Edits to a minibinder against a Methylovorus DUF2171 protein

The target is a DUF2171 domain-containing protein from Methylovorus.

Target sequence: MSVSHAILPGMPVLSAQNTKVGTVDGLEGTNLIKLTKDEQGQHHYIPKDWVASTDNAEVKLSCDEKRAVSEWLTQPN

Starting binder sequence: MSKEALEAIKEVLSDPEIAELKESWFKFLDGVTEEEVIEIAKENLSPKMKKILIAMYNYYLLVKAAKGGKSSKSG

The two are predicted to dock like this:
Amino acid sequence: MSVSHAILPGMPVLSAQNTKVGTVDGLEGTNLIKLTKDEQGQHHYIPKDWVASTDNAEVKLSCDEKRAVSEWLTQPN
Amino acid sequence: MSKEALEAIKEVLSDPEIAELKESWFKFLDGVTEEEVIEIAKENLSPKMKKILIAMYNYYLLVKAAKGGKSSKSG
Repeated sequence: MSVSHAILPGMPVLSAQNTKVGTVDGLEGTNLIKLTKDEQGQHHYIPKDWVASTDNAEVKLSCDEKRAVSEWLTQPN
Repeated sequence: MSKEALEAIKEVLSDPEIAELKESWFKFLDGVTEEEVIEIAKENLSPKMKKILIAMYNYYLLVKAAKGGKSSKSG
């Protein structure tokens, strides 16, 4: 595990406009971030490539919330 | 382990959202050294996340020691 730019369980995941997309559960494979369950008990997965910043213990994405929700996965690929 | 460390563990685990992430934290911490935890804590983490990181690491060490490993170093 690299010691820099860690993506930690419990970190909020924010859109480029700082709206909340989800919360980090952990990493999945080499290129996905697993999000905690939503209100239906469903996990979602987003590409690590969407991450623009991990400053202030927040995972800031480069895309807006609508795009993130429309493109996120319901199972790892 | 210091009294402050034990109190921090109790406080952090009292939040059910954090308690639900316990297994994810242990998975992340598996194979992580104390030096690596210190380096992660030096990153630009919020005070809350730093507290959670340190508390979960100490809790991980307690659980690991209780499962029959050699005792932790001090405390």

All structures and binding effects described here are computational predictions, not laboratory measurements.

The first design changes binder Ala5 to Ile, Lys27 to Arg and Leu45 to Glu, and its predicted binding is stronger than that of the start. Neither Ile5 nor Arg27 makes steady contact with the target. Loop residue 45 gives up its packing against target Leu8 and only grazes Asn56, while binder Ile40 now reaches target Ala6 and Leu8, and binder Ser24 packs against target Asp25. Ile40 may be taking over the cover of Leu8, though no single edit can be credited. This design becomes the template, the best so far, on which further edits are made.

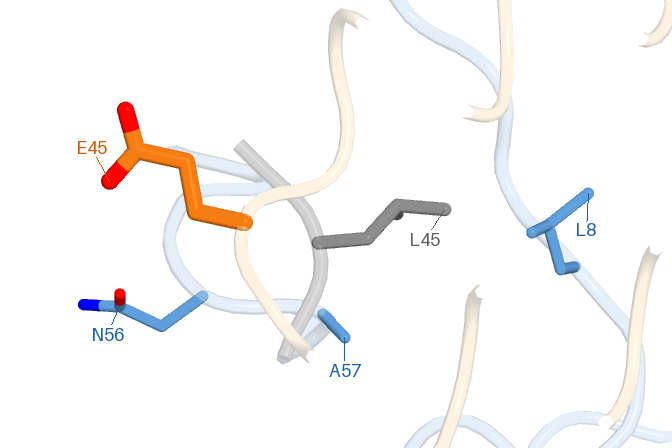
Leu45 to Glu beside target Leu8, Asn56 and Ala57, with the old side chain in gray, the new one in orange and target residues in blue. Here and below, any dashes link polar atoms that lie close in one sampled model; only those that persist from model to model count as bonds in the text.

Changing Ser74 to Lys leaves predicted binding essentially unchanged. The position lies in the binder's C-terminal tail, where neither residue holds a contact with the target, so the added charge has no evident partner. The edit is not kept.

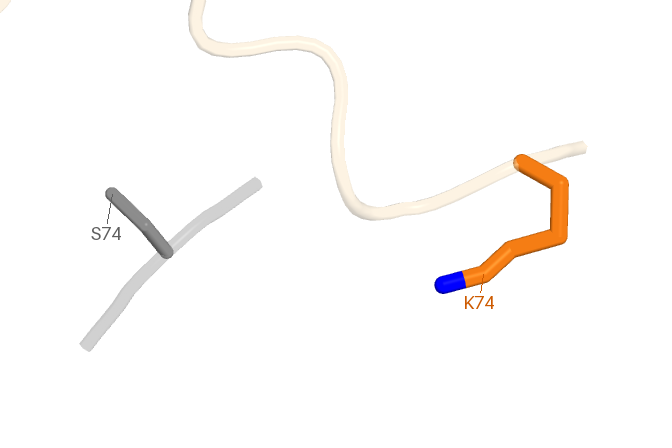
Ser74 to Lys, with the old binder laid onto the new pose and no target residue near enough to be drawn.

With Glu43 to Thr, in helix 3, the design is level with the template by the score. Threonine keeps the packing on target Ser4 and adds a hydrogen bond to its backbone, but binder Ile40 loses target Leu8. Gain and loss may cancel, and Glu43 stays.

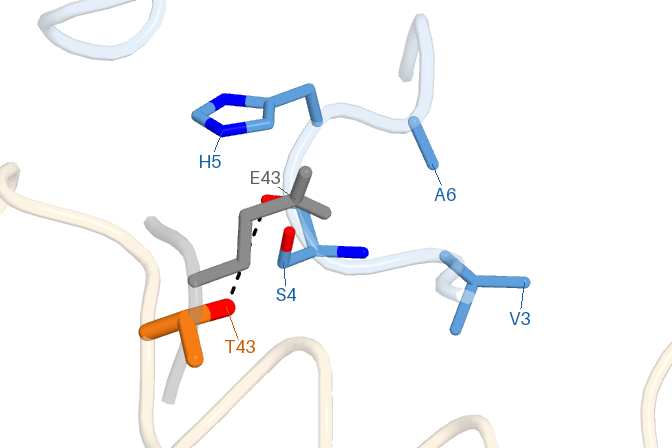
Glu43 to Thr, with target Val3, Ser4, His5 and Ala6.

The combination of Phe28 to Tyr, Glu43 to His and Asn44 to Gly gives weaker predicted binding and is set aside. Tyr28 packs on target Leu8 as phenylalanine does. His43, however, only brushes target Val3 and Ser4, Gly44 loses the asparagine's light touch on Leu8 and Ala57, and Ile40 no longer meets Leu8. Looser packing along helix 3 and the following loop is a plausible cause.

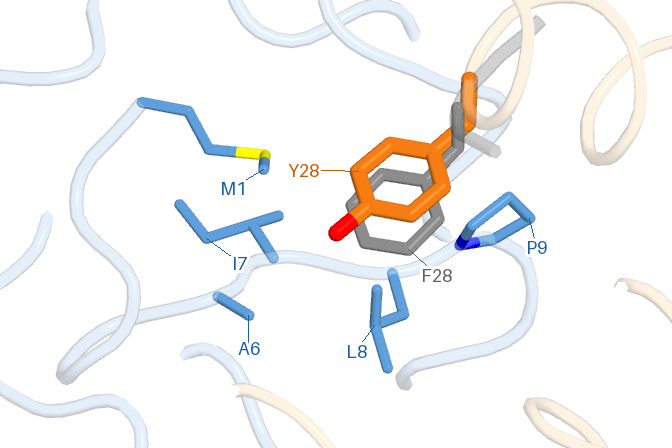
Phe28 to Tyr, with target Met1, Ala6, Ile7, Leu8 and Pro9.

Glu36 to Leu together with Ile40 to Glu makes little difference to predicted binding. Position 36 loses a marginal contact with target Val3. Where Ile40 packs on target Val3, Ala6 and Leu8, Glu40 lies against His5 and Ala6 and hydrogen-bonds to the Ala6 backbone. A polar contact can apparently stand in for hydrophobic packing here, but the template is retained.

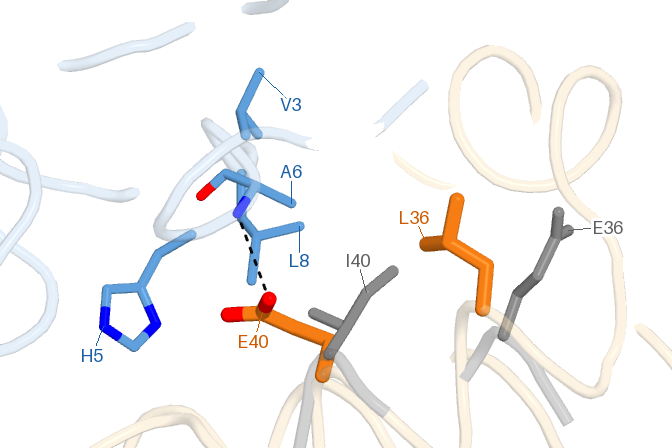
Ile40 to Glu and Glu36 to Leu, with target Val3, His5, Ala6 and Leu8.

A design carrying Trp25 to Asp, Glu36 to Trp and Asn44 to Val is far inferior by the score and is discarded. It cannot be placed on the target with confidence. In the template, Trp25 of helix 2 covers target Leu8 and Pro9, whereas residues 36 and 44 are peripheral. Replacing a large ring with a short, charged side chain at a hydrophobic patch is the likeliest cause, although the edits are not separated.

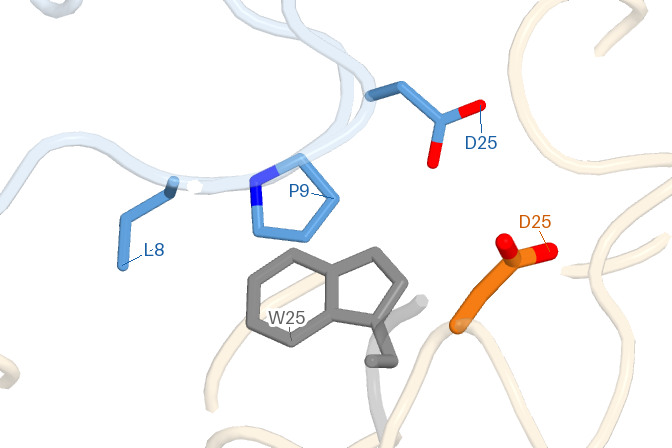
Trp25 to Asp, with the variant laid onto the earlier pose near target Leu8, Pro9 and Asp25.

When Ser24 to Arg is paired with Phe28 to Asn, predicted binding is much weaker, and no reliable complex emerges. The template's Ser24 sits against target Pro9 and Asp25, hydrogen-bonding to both the backbone and the side chain of Asp25. Arginine complements that acid in charge but may be too long for the site, and asparagine removes the aromatic cover of target Leu8. Neither edit is kept.

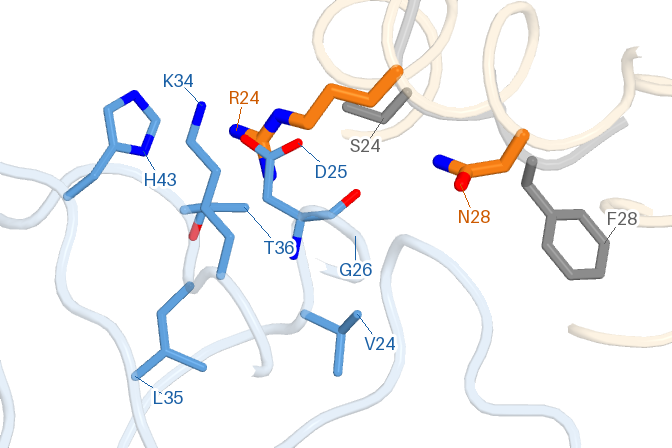
Ser24 to Arg and Phe28 to Asn, with the variant laid onto the earlier pose near target Val24, Asp25, Gly26, Lys34 and Thr36.

Ser24 to Phe with Met49 to Phe is far inferior to the template by the score and is dropped. The binding arrangement is again uncertain. Phenylalanine lacks the hydroxyl that serine offers target Asp25, and in helix 4 a rigid ring replaces the flexible methionine that fits against target Leu8, Met11 and Ala57. Either could crowd the interface.

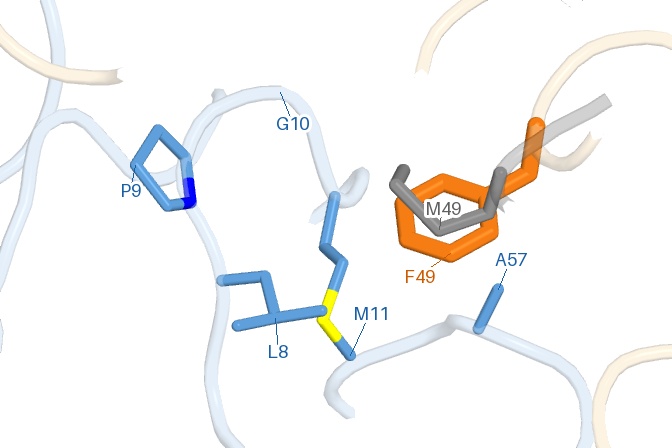
Met49 to Phe, with target Leu8, Pro9, Gly10, Met11 and Ala57.

Predicted binding is weaker with Leu21 to Met and Glu39 to Arg, so the template stands. In helix 2, Leu21 packs on target Pro9 and Asp25, while Met21 meets Pro9 and Gly10. Arg39 loses a faint contact with target Val3. Binder Ser24 also stops packing on Asp25, and binder Met49 on target Met11, suggesting that the longer, unbranched residue at 21 may seat the binder less well.

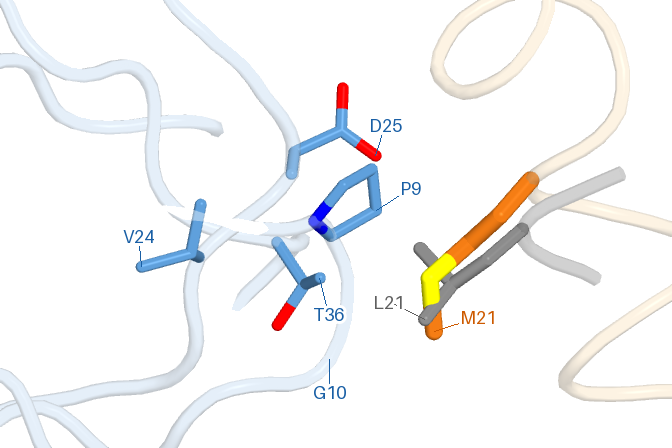
Leu21 to Met, with target Pro9, Gly10, Val24, Asp25 and Thr36.

The pair Ser24 to Thr and Glu45 to Lys makes predicted binding much weaker and is not adopted. Thr24 still touches target Pro9 but loses the packing and hydrogen bonds with Asp25, perhaps because its extra methyl group misplaces the hydroxyl. Lys45 has no steady partner, where glutamate grazes target Asn56, and Ile40 shifts from target Ala6 to His5. The lost bonds are the most visible explanation, but the charge reversal may also contribute.

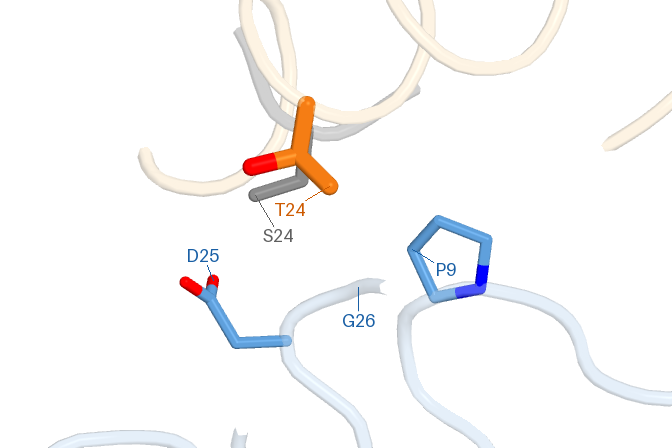
Ser24 to Thr, with target Pro9, Asp25 and Gly26.

Reverting Arg27 to Lys and Glu45 to Leu produces a design that is inferior by the score. Residue 27 has no steady target contact either way, and Leu45 regains its packing on target Leu8, so the contacts do not explain the result. Since Ile5 is still present, at least one of Arg27 and Glu45 appears to be useful, and both are kept.

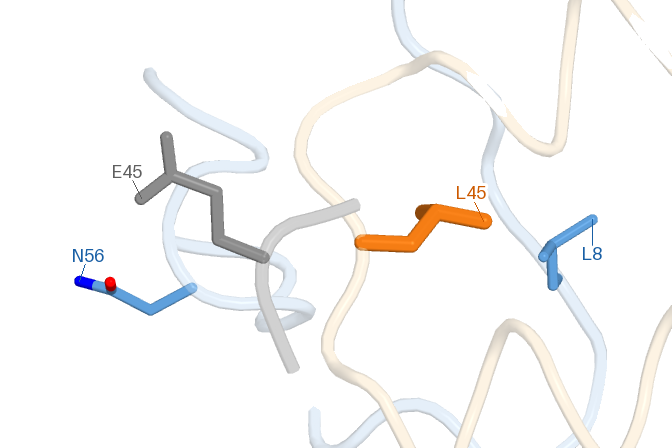
Glu45 to Leu, with target Leu8 and Asn56.

For Ser24 to Asn, Glu43 to Phe and Met49 to Thr, predicted binding is much weaker. Asn24 preserves the hydrogen bonds to target Asp25, but the binder shifts and its Leu21 leaves both Pro9 and Asp25. Phe43 lies on target Met1 and Ala6 instead of Ser4, and the short Thr49 loses Met11 and hardly reaches Leu8 or Ala57. New contacts, including a salt bridge from binder Arg27 to target Asp25, do not compensate. Hydrogen bonds seem insufficient without the surrounding packing, and the edits are dropped.

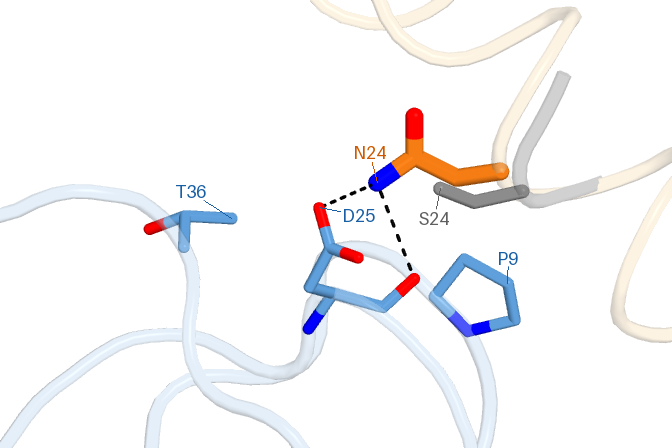
Ser24 to Asn, with target Pro9, Asp25 and Thr36.

Leu21 to Lys, made alone, is far inferior by the score and leaves no dependable placement of the binder. Although lysine could in principle pair with target Asp25, the leucine's packing there and on Pro9 appears to need a compact hydrophobic side chain. Leu21 remains.

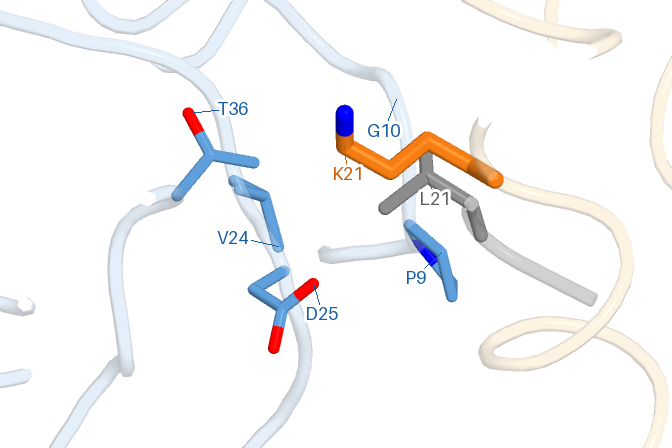
Leu21 to Lys, with target Pro9, Gly10, Val24, Asp25 and Thr36.

Glu39 to Asn has no appreciable effect on predicted binding and is not carried forward. Only a glancing contact between helix 3 and target Val3 disappears. This tolerance suggests that position 21 was behind the earlier loss with Met21 and Arg39, although arginine is not tested alone.

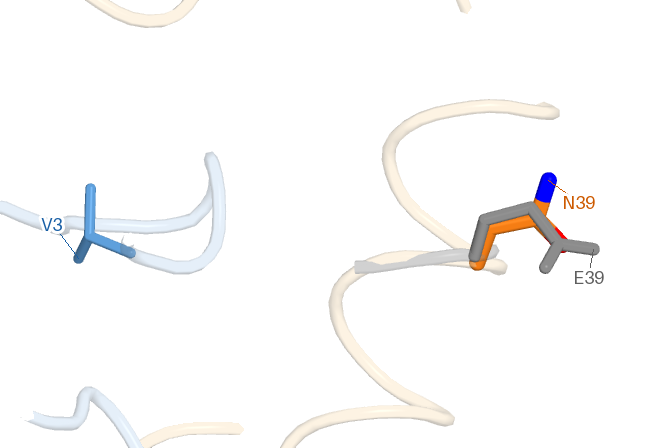
Glu39 to Asn, with target Val3.

With Trp25 to Tyr and Ile52 to Val, predicted binding is stronger. Tyr25 gives up the tryptophan's contact with target Leu8 but keeps Pro9 and hydrogen-bonds to its backbone. Residue 52, in helix 4, has no steady target contact before or after. Binder Phe28 gains target His5 and Glu45 bonds to the backbone of target Asn56, while Leu21 loses Asp25 and Ile40 loses Ala6. A ring that both packs and donates a bond to the backbone plausibly suits this site, though Val52 could help indirectly. This design is the new template.

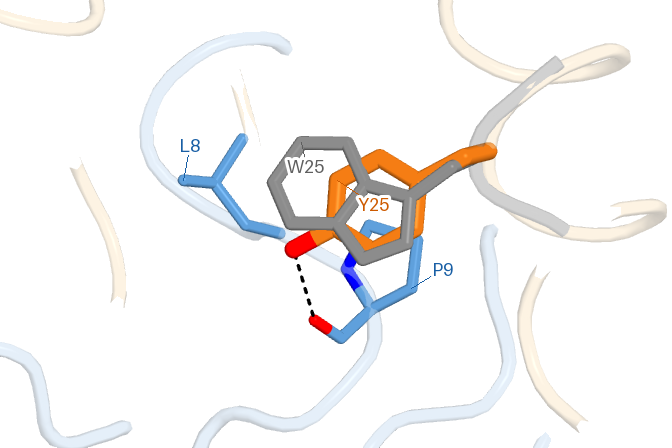
Trp25 to Tyr, with target Leu8 and Pro9.

Phe28 to Tyr, Glu36 to Asn and Met49 to Ile together are inferior to this template by the score. The binder adopts a different pose, in which Tyr28 keeps target His5 and Leu8, trades Pro9 for Met11 and Ala57, and hydrogen-bonds to the backbones of Ala6 and Thr54. Asn36 loses the contact that Glu36 now makes with target Met1, and Ile49 loses the methionine's hold on Leu8 and Met11. The tyrosine's added bonds apparently do not repay these losses, and the edits are set aside.

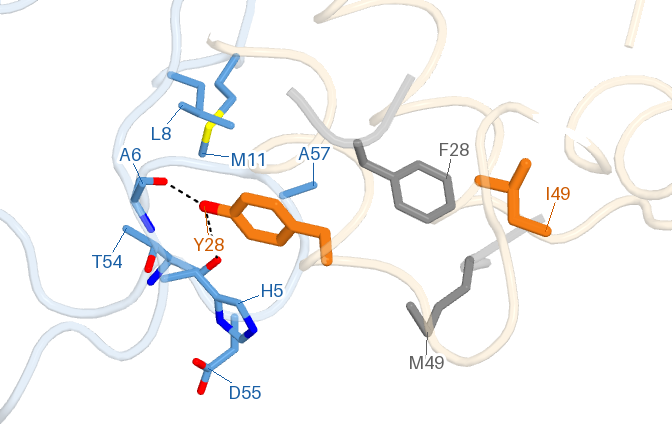
Phe28 to Tyr and Met49 to Ile, with the old binder laid onto the new pose near target His5, Ala6, Leu8, Met11, Thr54 and Ala57.

The single edit Glu43 to Ala gives stronger predicted binding. In the current template the glutamate has no steady target contact, whereas alanine packs against target Met1. A small, helix-favoring nonpolar residue probably lets helix 3 settle against the target's N-terminus, a benefit not seen in the earlier designs with the larger threonine, histidine or phenylalanine. Ala43 joins the template.

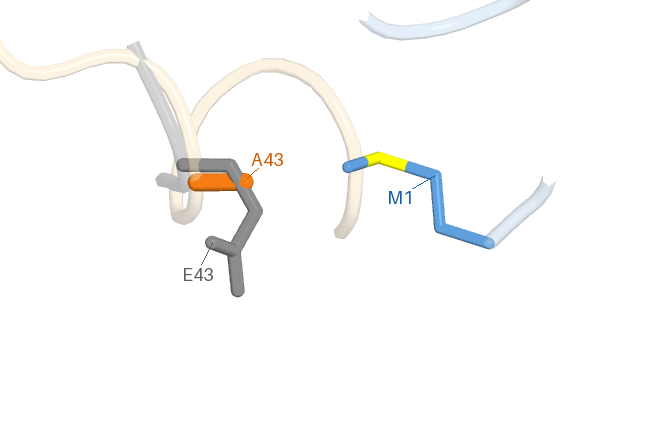
Glu43 to Ala, with target Met1.

Shortening Leu21 to Ala leaves predicted binding much weaker, with no trustworthy pose, and the edit is not kept. A methyl group presumably cannot replace the leucine's packing on target Pro9. Taken with the methionine and lysine designs, this suggests that size and shape matter here as well as hydrophobicity.

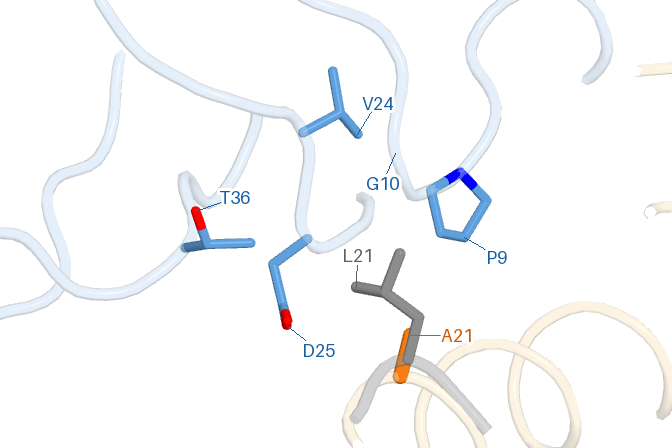
Leu21 to Ala, with the variant laid onto the earlier pose near target Pro9, Gly10, Val24, Asp25 and Thr36.

The best design overall is the template obtained with Glu43 to Ala. It differs from the start by Ile5, Tyr25, Arg27, Ala43, Glu45 and Val52, its predicted binding is far stronger, and its interface is modelled with confidence.

Final binder sequence: MSKEILEAIKEVLSDPEIAELKESYFRFLDGVTEEEVIEIAKANESPKMKKVLIAMYNYYLLVKAAKGGKSSKSG

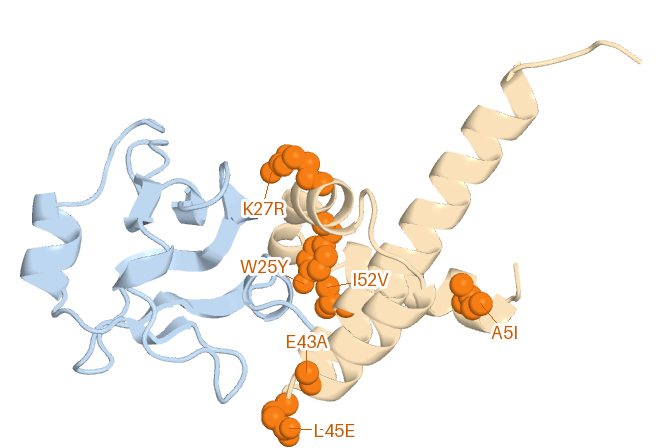
The final complex, with the target in pale blue, the binder in pale orange and side chains that differ from the start as orange spheres.

The predictions favor a binder that encloses target Leu8 and Pro9 with nonpolar side chains and hydrogen-bonds to neighboring Asp25. Helix 2 carries most of this interface. Position 21 prefers leucine against Pro9, the requirement best supported by single edits. Position 24 favors a small serine bonded to Asp25, although every replacement comes with other edits. Position 25 suits an aromatic ring, with tyrosine also bonding to the Pro9 backbone, and Phe28 spans target His5, Leu8 and Pro9. In the final model, binder Arg27 forms a salt bridge with Asp25, though it also lies near the like charge of target Lys34.

Beyond helix 2, the predictions favor a flexible methionine at 49 against target Leu8 and Met11, and a small alanine at 43 against Met1. Ile40 packs on target Met1, His5 and Leu8, though glutamate is tolerated there in an earlier template, and positions 39 and 74 accept the changes tried. The models argue against a charged or very small residue at 21 and, less directly, against larger residues at 24, loss of the rings at 25 and 28, and rigid or β-branched residues at 49. Extra hydrogen bonds bring no predicted gain in the designs that also displace the binder from this packing.